User: The target is a bacterial flavodoxin domain-containing protein.

Target: MKTIVVYYSRKGSNKYLANKIADTLSCEIEEIKPRLNVFLLFLMNIHLGIKPLKNNPEKFDKVILCGPIWMGRFIPPLNSFVHKNLNSIKQLVFVTCCGSSYDKKDEKFGHGLVFKEVKEILNEKCILCQAFPIDLVLSEDQKGDDAAFMNTHLSDSNFKGEIQFRFDKFIETLHKI

Starting minibinder: GYLMRLWRQLKASSDPEERRRITRAMIEEIEKGDDEVMLPPMEVYADPADAELLARAVRREYPKVLREQRRRHRRQ

Here is the predicted structure of the unmutated complex.
């Protein structure tokens, strides 16, 4: 079983998560390199403009795609990667550190909408979608604070307790599928 | 912050040249572009009309900015 982690990250949380997955699995990792400003592409709803990966996805049995969800959308660099490599991807796992909580996953802007979209694009090739909401590392009083949500990023200092337990379960699942 | 001030100025403007200037300033600020300046808060996206106004403004101006940037690179 040959695995690669492919990621895009703006604020660093998904870069941290991607590196933690790749280190734990001792597998290859590569960053998606957008050709244009991703947020401007997002505003215009345009899904193109990434550089080819150095690591051809066809050489891997499993791709773990890691990146953020913005306003309930499957954002341009991730969307572009999947569409450009659709025929080469054998199995894909989508994983995200996102703003929406588990109990609000199916609400407006929730990660459930993006998971549905990813499964629609990839069909049977999408074997798992996994969320790690940022509120897992926020204290109870921070969860109502928009500034805390915007300014908190995953790091060694806060990747413990509940989020670590869920991460360990996610790794166990990856070994079985 | 500065990007939010530009956004509010854009919404308030009816002068086409002022709107173009503000939109280009927003594009430039986004392209400097570390996390905290990336975008207006949830209030922009909670109202579909505001989201569409911003999307249209950026669609109009960003291609012009890109062509200008490409011309500058070729001359350099």
């Amino acid at each position: 079983m040959k695995t690669i982690v492919v990621y895009y990250s703006r604020k660093g949380s998904n870069k941290y998560l991607a590196n933690k997955i790749a280190d734990t699995l001792s597998c290859e990792i590569e960053e998606i390199k957008p050709r244009l400003n991703v947020f401007l592409l997002f505003l215009m709803n345009i899904h193109l403009g990434i550089k080819p990966l150095k690591n051809n996805p066809e050489k891997f049995d499993k791709v773990i795609l890691c990146g953020p969800i913005w306003m309930g959308r499957f954002i341009p660099p991730l969307n572009s990667f999947v569409h450009k490599n659709l025929n080469s991807i054998k199995q894909l796992v989508f994983v995200t550190c996102c703003g929406s909580s588990y109990d609000k996953k199916d609400e407006k802007f929730g990660h459930g909408l993006v998971f549905k979209e990813v499964k629609e694009i990839l069909n049977e090739k999408c074997i798992l979608c996994q969320a790690f909401p940022i509120d897992l590392v926020l204290s109870e009083d921070q969860k109502g604070d928009d500034a805390a949500f915007m300014n908190t990023h995953l790091s060694d200092s806060n990747f413990k307790g509940e989020i670590q337990f869920r991460f360990d379960k996610f790794i166990e699942t990856l070994h079985k599928i | 912050g500065y990007l939010m001030r530009l956004w509010r100025q854009l919404k308030a403007s009816s002068d086409p040249e002022e709107r173009r200037r503000i939109t280009r300033a927003m594009i430039e600020e986004i392209e400097k572009g570390d996390d905290e300046v990336m975008l207006p808060p949830m209030e922009v996206y909670a109202d579909p009309a505001d989201a569409e106004l911003l999307a249209r403004a950026v669609r109009r101006e960003y291609p012009k900015v890109l062509r200008e940037q490409r011309r500058r690179h070729r001359r350099q």

Model: All structures and binding outcomes here are computed, and none is measured.

User: What do p.Ala55Lys, p.Val58Leu, p.Arg59Ala and p.Tyr62Phe do to the binder?

Model: Binder Val58, Arg59 and Tyr62 meet target Met44, and Ala55 grazes target Leu43. Predicted binding is greatly reduced, with no reliable pose. Losing Arg59's hydrogen bond to the Met44 backbone may contribute.

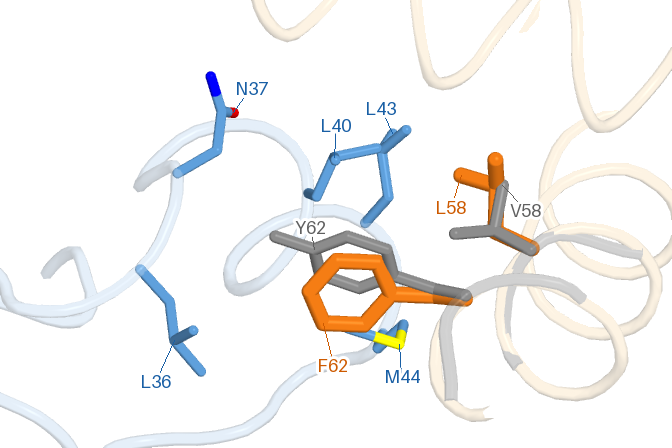
Mutations p.Tyr62Phe and p.Val58Leu overlaid on the parent's pose, with old side chains gray, new ones orange, and target residues including Leu40 and Met44 blue. These views use one predicted model apiece and draw its polar contacts as dashes; a bond that most other predictions lack is treated as absent in the text.

User: And p.Glu31Met, p.Met38Phe, p.Leu39Met and p.Tyr62Leu?

Model: Glu31 and Tyr62 contact target Leu40, while Met38 and, faintly, Leu39 touch target Phe39. The mutant is predicted to impair binding severely. No convincing complex forms, so the cause is unclear.

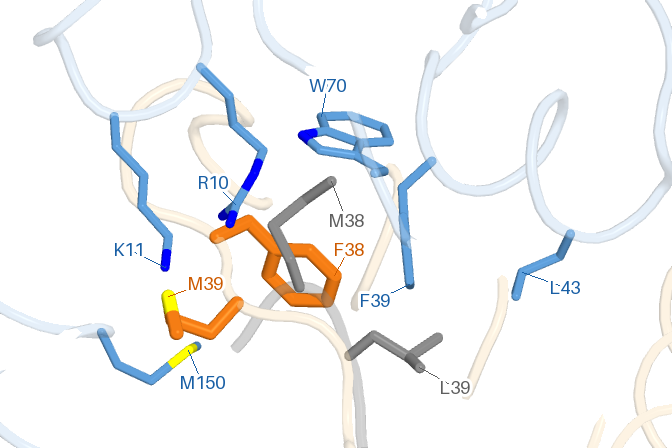
Mutations p.Met38Phe and p.Leu39Met overlaid near target Phe39 and Trp70.

User: What about p.Tyr45Met, p.Arg59Met and p.Tyr62Ala?

Model: Tyr45 rests on target Phe42, Leu43 and Met71, the other two on target Met44. This set is expected to reduce affinity sharply. Docking becomes uncertain, plausibly because two rings covering hydrophobic surface disappear.

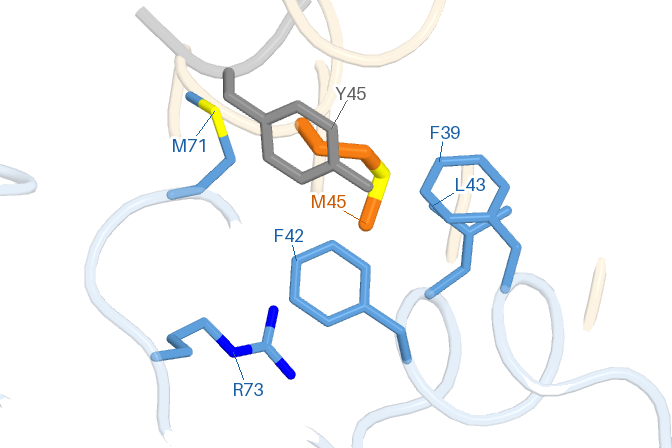
Mutation p.Tyr45Met overlaid near target Phe42, Leu43 and Met71.

User: How about p.Asp34Pro, p.Glu36Gln, p.Arg59Gly and p.Tyr62Arg?

Model: Both acids skim target Arg10, while Arg59 and Tyr62 lie against target Met44. The combination is predicted to be very damaging, with no settled pose. Glycine may weaken the helix, and arginine may suit Tyr62's greasy site poorly.

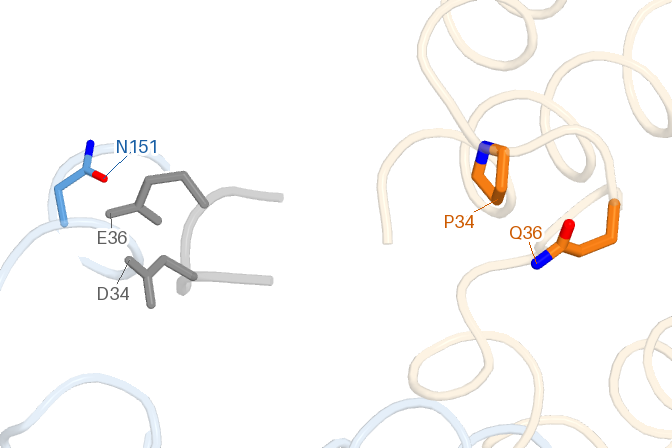
Mutations p.Glu36Gln and p.Asp34Pro overlaid near target Asn151.

User: And p.Glu31Tyr, p.Glu36Asp and p.Leu54His?

Model: Glu31 contacts target Asn37 and Leu40, Glu36 grazes target Arg10, and Leu54 meets target Leu43. Predicted binding falls steeply and placement is unreliable, perhaps partly because histidine is too polar for that leucine contact.

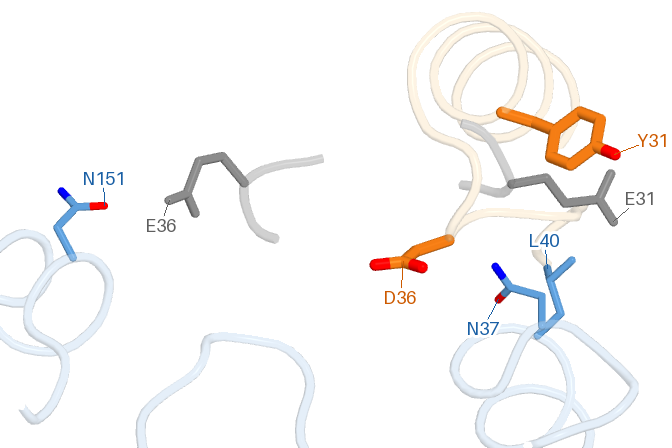
Mutations p.Glu36Asp and p.Glu31Tyr overlaid near target Asn37, Leu40 and Asn151.

User: What of p.Ile27Leu, p.Glu31Leu and p.Met38Leu?

Model: The first two positions touch target Leu40, and Met38 touches target Phe39 and Trp70. These are expected to reduce affinity greatly, leaving no trustworthy pose. Hydrophobicity alone seems insufficient.

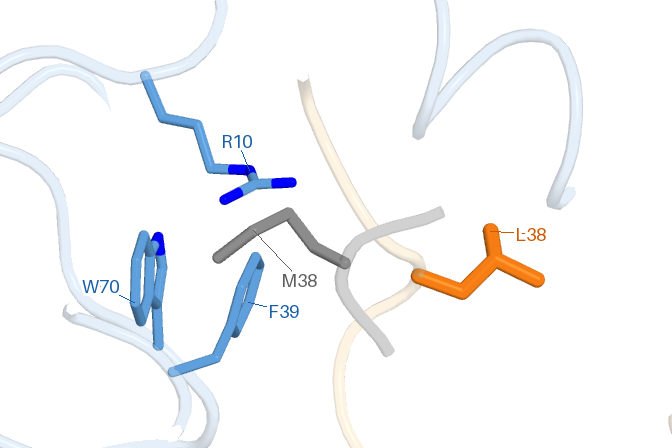
Mutation p.Met38Leu with target Arg10, Phe39 and Trp70.

User: And p.Tyr45Ile, p.Ala55Met and p.Val58Leu?

Model: Tyr45 spans target Phe42, Leu43 and Met71, Ala55 brushes target Leu43, and Val58 meets target Met44. Predicted binding is reduced. The binder shifts: Met55 and Leu58 reach target Leu43, but Ile45 has no lasting contact and helix 2 leaves target Leu40. The tyrosine may help anchor the pose.

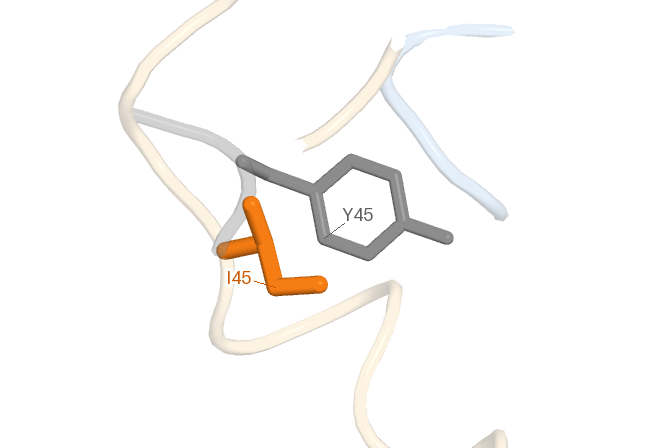
Mutation p.Tyr45Ile, with the parent overlaid on the mutant's pose.

User: What about p.Glu31Thr, p.Glu36Asp and p.Tyr62Ser?

Model: Glu31 and Tyr62 share target Leu40, and Glu36 skims target Arg10. The mutant is predicted to impair binding heavily. Its pose is unresolved, possibly because shorter side chains leave Leu40 uncovered.

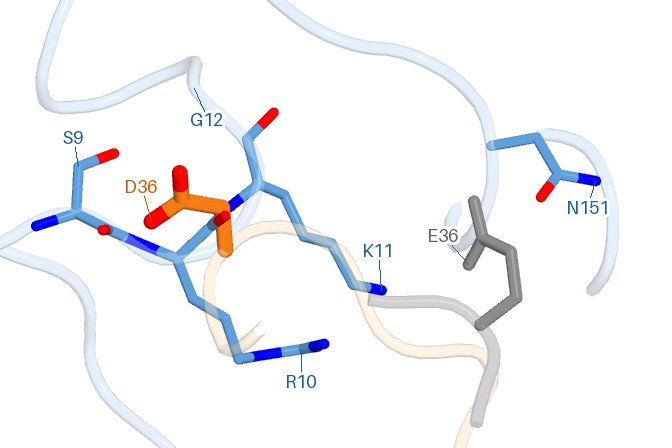
Mutation p.Glu36Asp overlaid near target Arg10 and Lys11.

User: And p.Ile27Val, p.Asp34Thr, p.Pro40Leu and p.Ala46Arg?

Model: Ile27 contacts target Leu40, Asp34 and Ala46 graze target Arg10 and Lys108 respectively, and Pro40 has no stable partner. Predicted binding is much reduced, without a dependable pose. Lost packing or repulsion between Arg46 and target Lys108 could contribute. The starting design remains the parent.

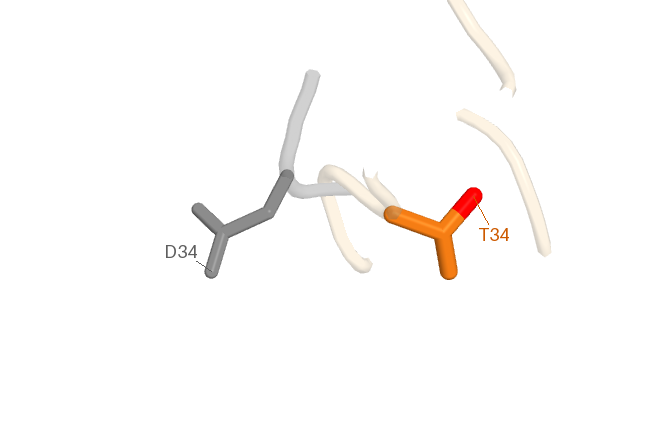
Mutation p.Asp34Thr overlaid on the parent's pose.

User: How about p.Asp34Thr, p.Pro41Ile and p.Arg72Glu?

Model: Asp34 brushes target Arg10, while Pro41 and Arg72 make no lasting contact. This mutant is expected to enhance affinity and becomes the parent. Ile41 nestles against target Phe39, Phe42 and Leu43, Thr34 forms a backbone hydrogen bond with target Arg10, and Met38 reaches target Met150. Replacing proline plausibly fills a hydrophobic gap and steadies helix 3, though its effect is not isolated.

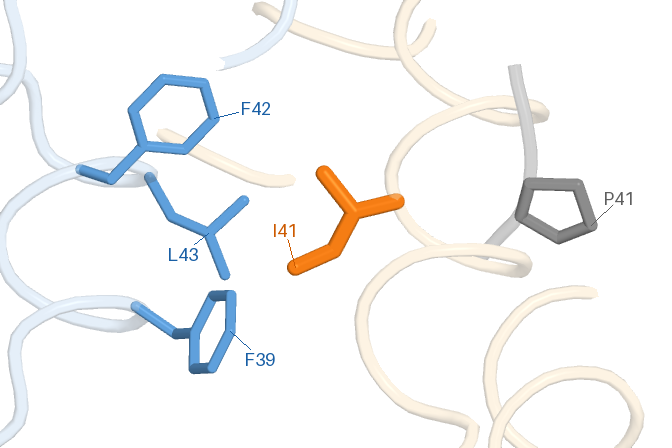
Mutation p.Pro41Ile by target Phe39, Phe42 and Leu43, with the old binder overlaid on the new pose.

User: What does p.Val58Leu do alone?

Model: Val58, in helix 4, touches only target Met44. Predicted binding is improved, and the mutation is kept. Leu58 contacts target Leu40, Leu43 and Met44, so its longer reach probably fills the space better. Accompanying mutations, or the different parent, may explain why it fares poorly in earlier combinations.

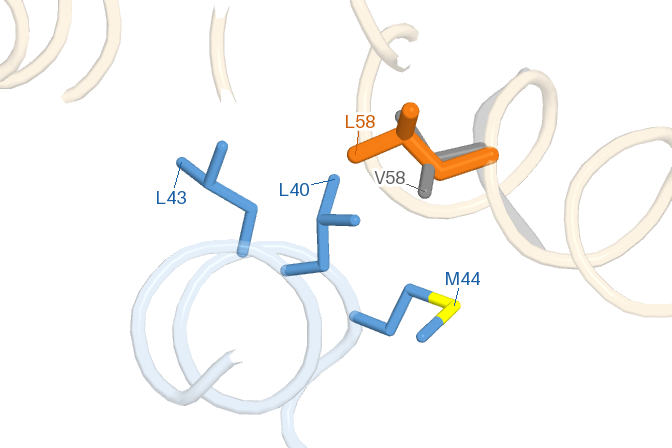
Mutation p.Val58Leu with target Leu40, Leu43 and Met44.

User: And p.Met38Phe, p.Pro40Leu, p.Asp47Asn and p.Glu72Arg?

Model: Only Met38 has steady partners: target Phe39, Trp70 and Met150. The set is predicted to be advantageous and is carried forward. Phe38 lies against target Arg10, Trp70 and Met150, Leu40 grazes target Leu43, and positions 47 and 72 stay unengaged. Asp35 gains a salt bridge to target Lys11, and Tyr45 switches its hydrogen bond from target Arg73 to the target's Phe42 backbone. Aromatic packing and removing another helical proline may both help.

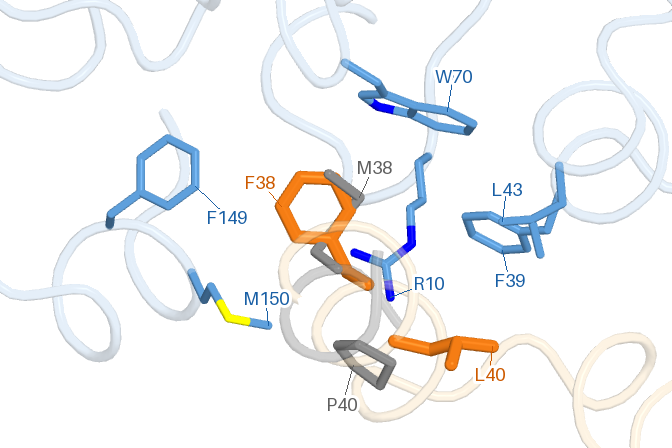
Mutations p.Met38Phe and p.Pro40Leu with target Arg10, Leu43, Trp70 and Met150.

User: What about p.Ile41Val?

Model: Ile41 sits on target Phe39, Phe42 and Leu43. Predicted binding is essentially unchanged, and the parent keeps isoleucine. Valine holds the same partners, suggesting that a smaller branched side chain suffices, although Ile30 loses target Phe39.

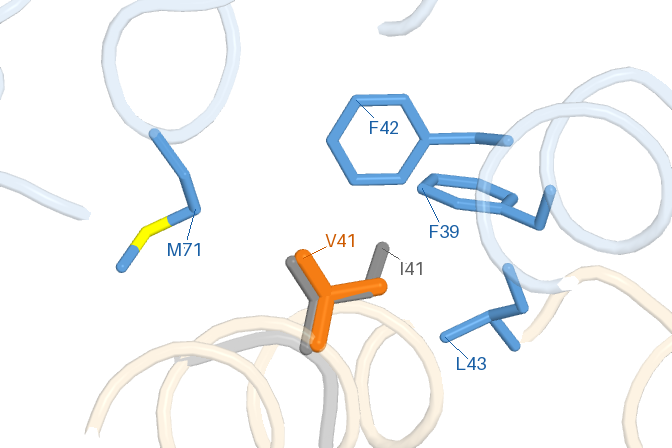
Mutation p.Ile41Val with target Phe39, Phe42 and Leu43.

User: And p.Ile30Val, p.Thr34Ser, p.Asp35Leu and p.Leu58Ala?

Model: Ile30 and Leu58 share target Leu40, Thr34 skims target Arg10, and Asp35 pairs with target Arg10 and Lys11. The mutant is predicted to impair binding. Val30 keeps its partners, but Ser34 and Leu35 disengage, and Ala58 retains only target Met44. Lost salt bridges and thinner packing are likely causes.

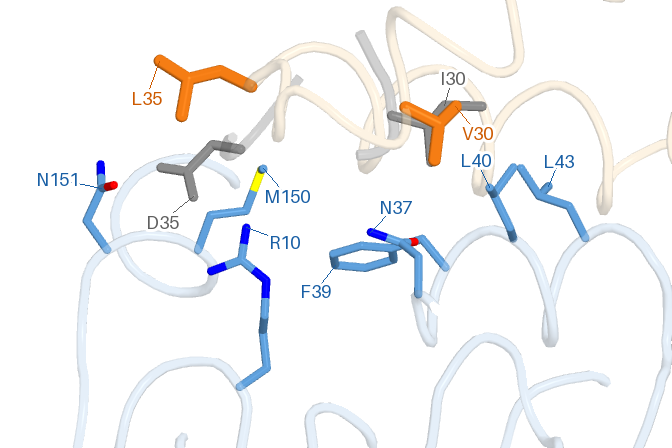
Mutations p.Ile30Val and p.Asp35Leu with target Arg10, Phe39 and Leu40.

User: How about p.Glu31Ser, p.Ala55Val, p.Tyr62Ser and p.Leu66Met?

Model: Glu31 and Tyr62 contact target Leu40, Ala55 brushes target Leu43 and Met44, and Leu66 meets target Leu36. Predicted binding drops sharply. Neither serine reaches target Leu40, although Ser31 makes a backbone hydrogen bond with target Asn37. Val55 stays marginal and Met66 leaves target Leu36, so poorer hydrophobic coverage probably matters.

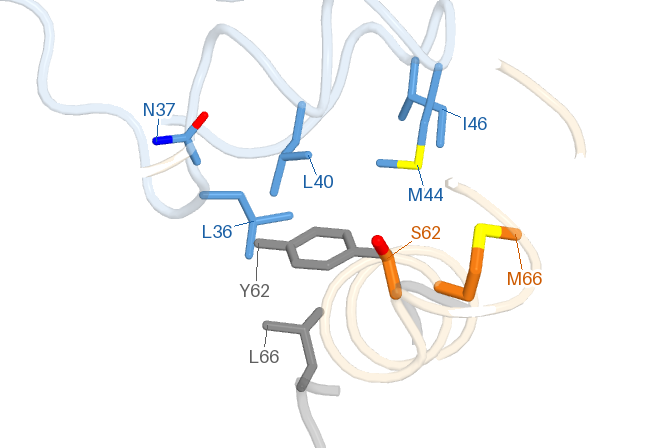
Mutations p.Tyr62Ser and p.Leu66Met with target Leu36, Leu40 and Met44.

User: And p.Val37Phe, p.Met42Lys, p.Tyr45Val and p.Arg59Val?

Model: Val37 touches target Phe39, Met42 grazes target Met71 and Met150, and Tyr45 and Arg59 hydrogen-bond to the target backbone. This is predicted to be highly damaging, with no credible pose. Valine side chains cannot make those bonds, which may contribute.

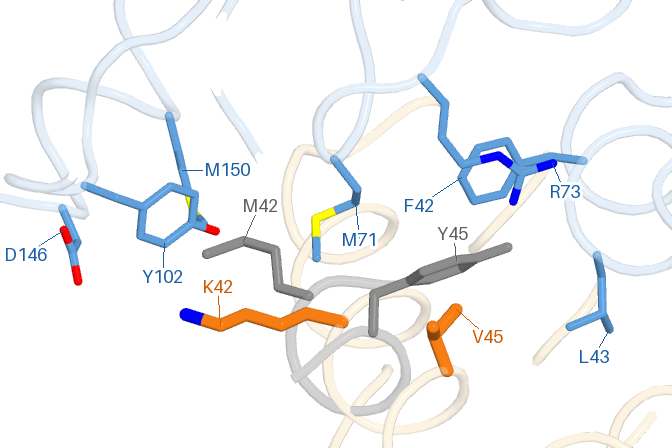
Mutations p.Tyr45Val and p.Met42Lys overlaid near target Phe42, Met71 and Met150.

User: What about p.Ile30Trp, p.Phe38Met and p.Arg59Trp?

Model: Ile30 contacts target Phe39 and Leu40, Phe38 meets target Arg10, Trp70 and Met150, and Arg59 bonds to the target's Met44 backbone. These are expected to reduce affinity greatly. Both tryptophans add contacts, but that bond vanishes, Met38 lacks target Arg10 and Met150, and Ile27 and Glu31 lose target Leu40. The extra bulk may displace neighbours.

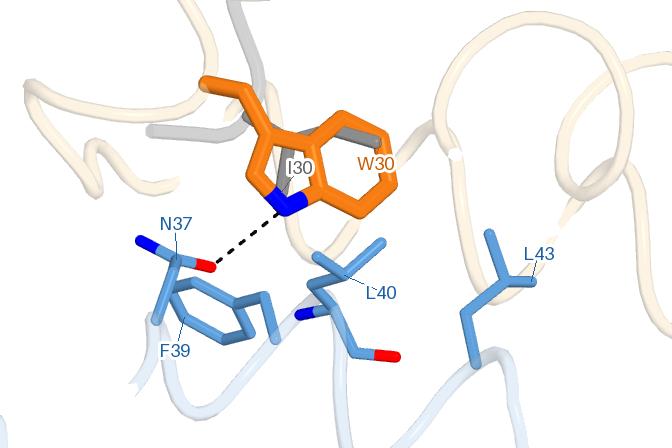
Mutation p.Ile30Trp with target Asn37, Phe39, Leu40 and Leu43.

User: Which design is best overall, and what does this target want?

Model: The best carries p.Asp34Thr, p.Met38Phe, p.Pro40Leu, p.Pro41Ile, p.Asp47Asn and p.Val58Leu. Its interface is confidently modelled, and predicted binding is far better than at the start.

Sequence: GYLMRLWRQLKASSDPEERRRITRAMIEEIEKGTDEVFLLIMEVYANPADAELLARALRREYPKVLREQRRRHRRQ

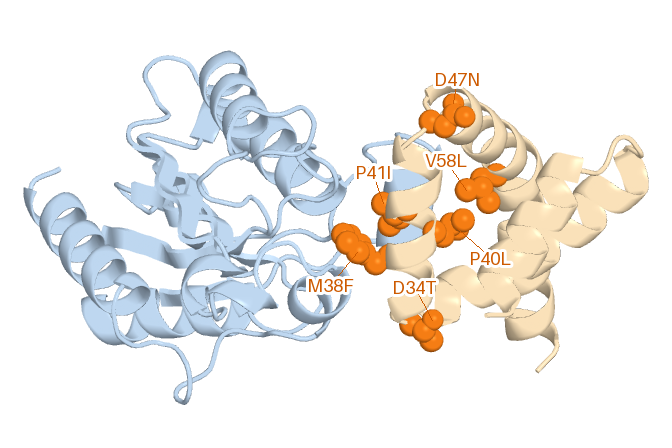
The final complex, with the target pale blue, the binder pale orange, and side chains that differ from the start as orange spheres.

The predictions favor close hydrophobic coverage of target Phe39, Leu40, Phe42, Leu43 and Met44. On the binder, that means leucine at 58, isoleucine or valine at 41, tyrosines at 45 and 62, and support from Ile27, Ile30, Glu31, Leu54 and Leu66. Around this core, they favor Phe38 against target Trp70, Asp35 facing target Arg10 and Lys11, and Arg59 bonding to the target backbone.

Only positions 41 and 58 are varied alone, so the other preferences are less certain. The predictions argue against shrinking the tyrosines or Leu58, removing Asp35's charge, crowding positions 30 and 59 with tryptophan, or leaving proline at 41.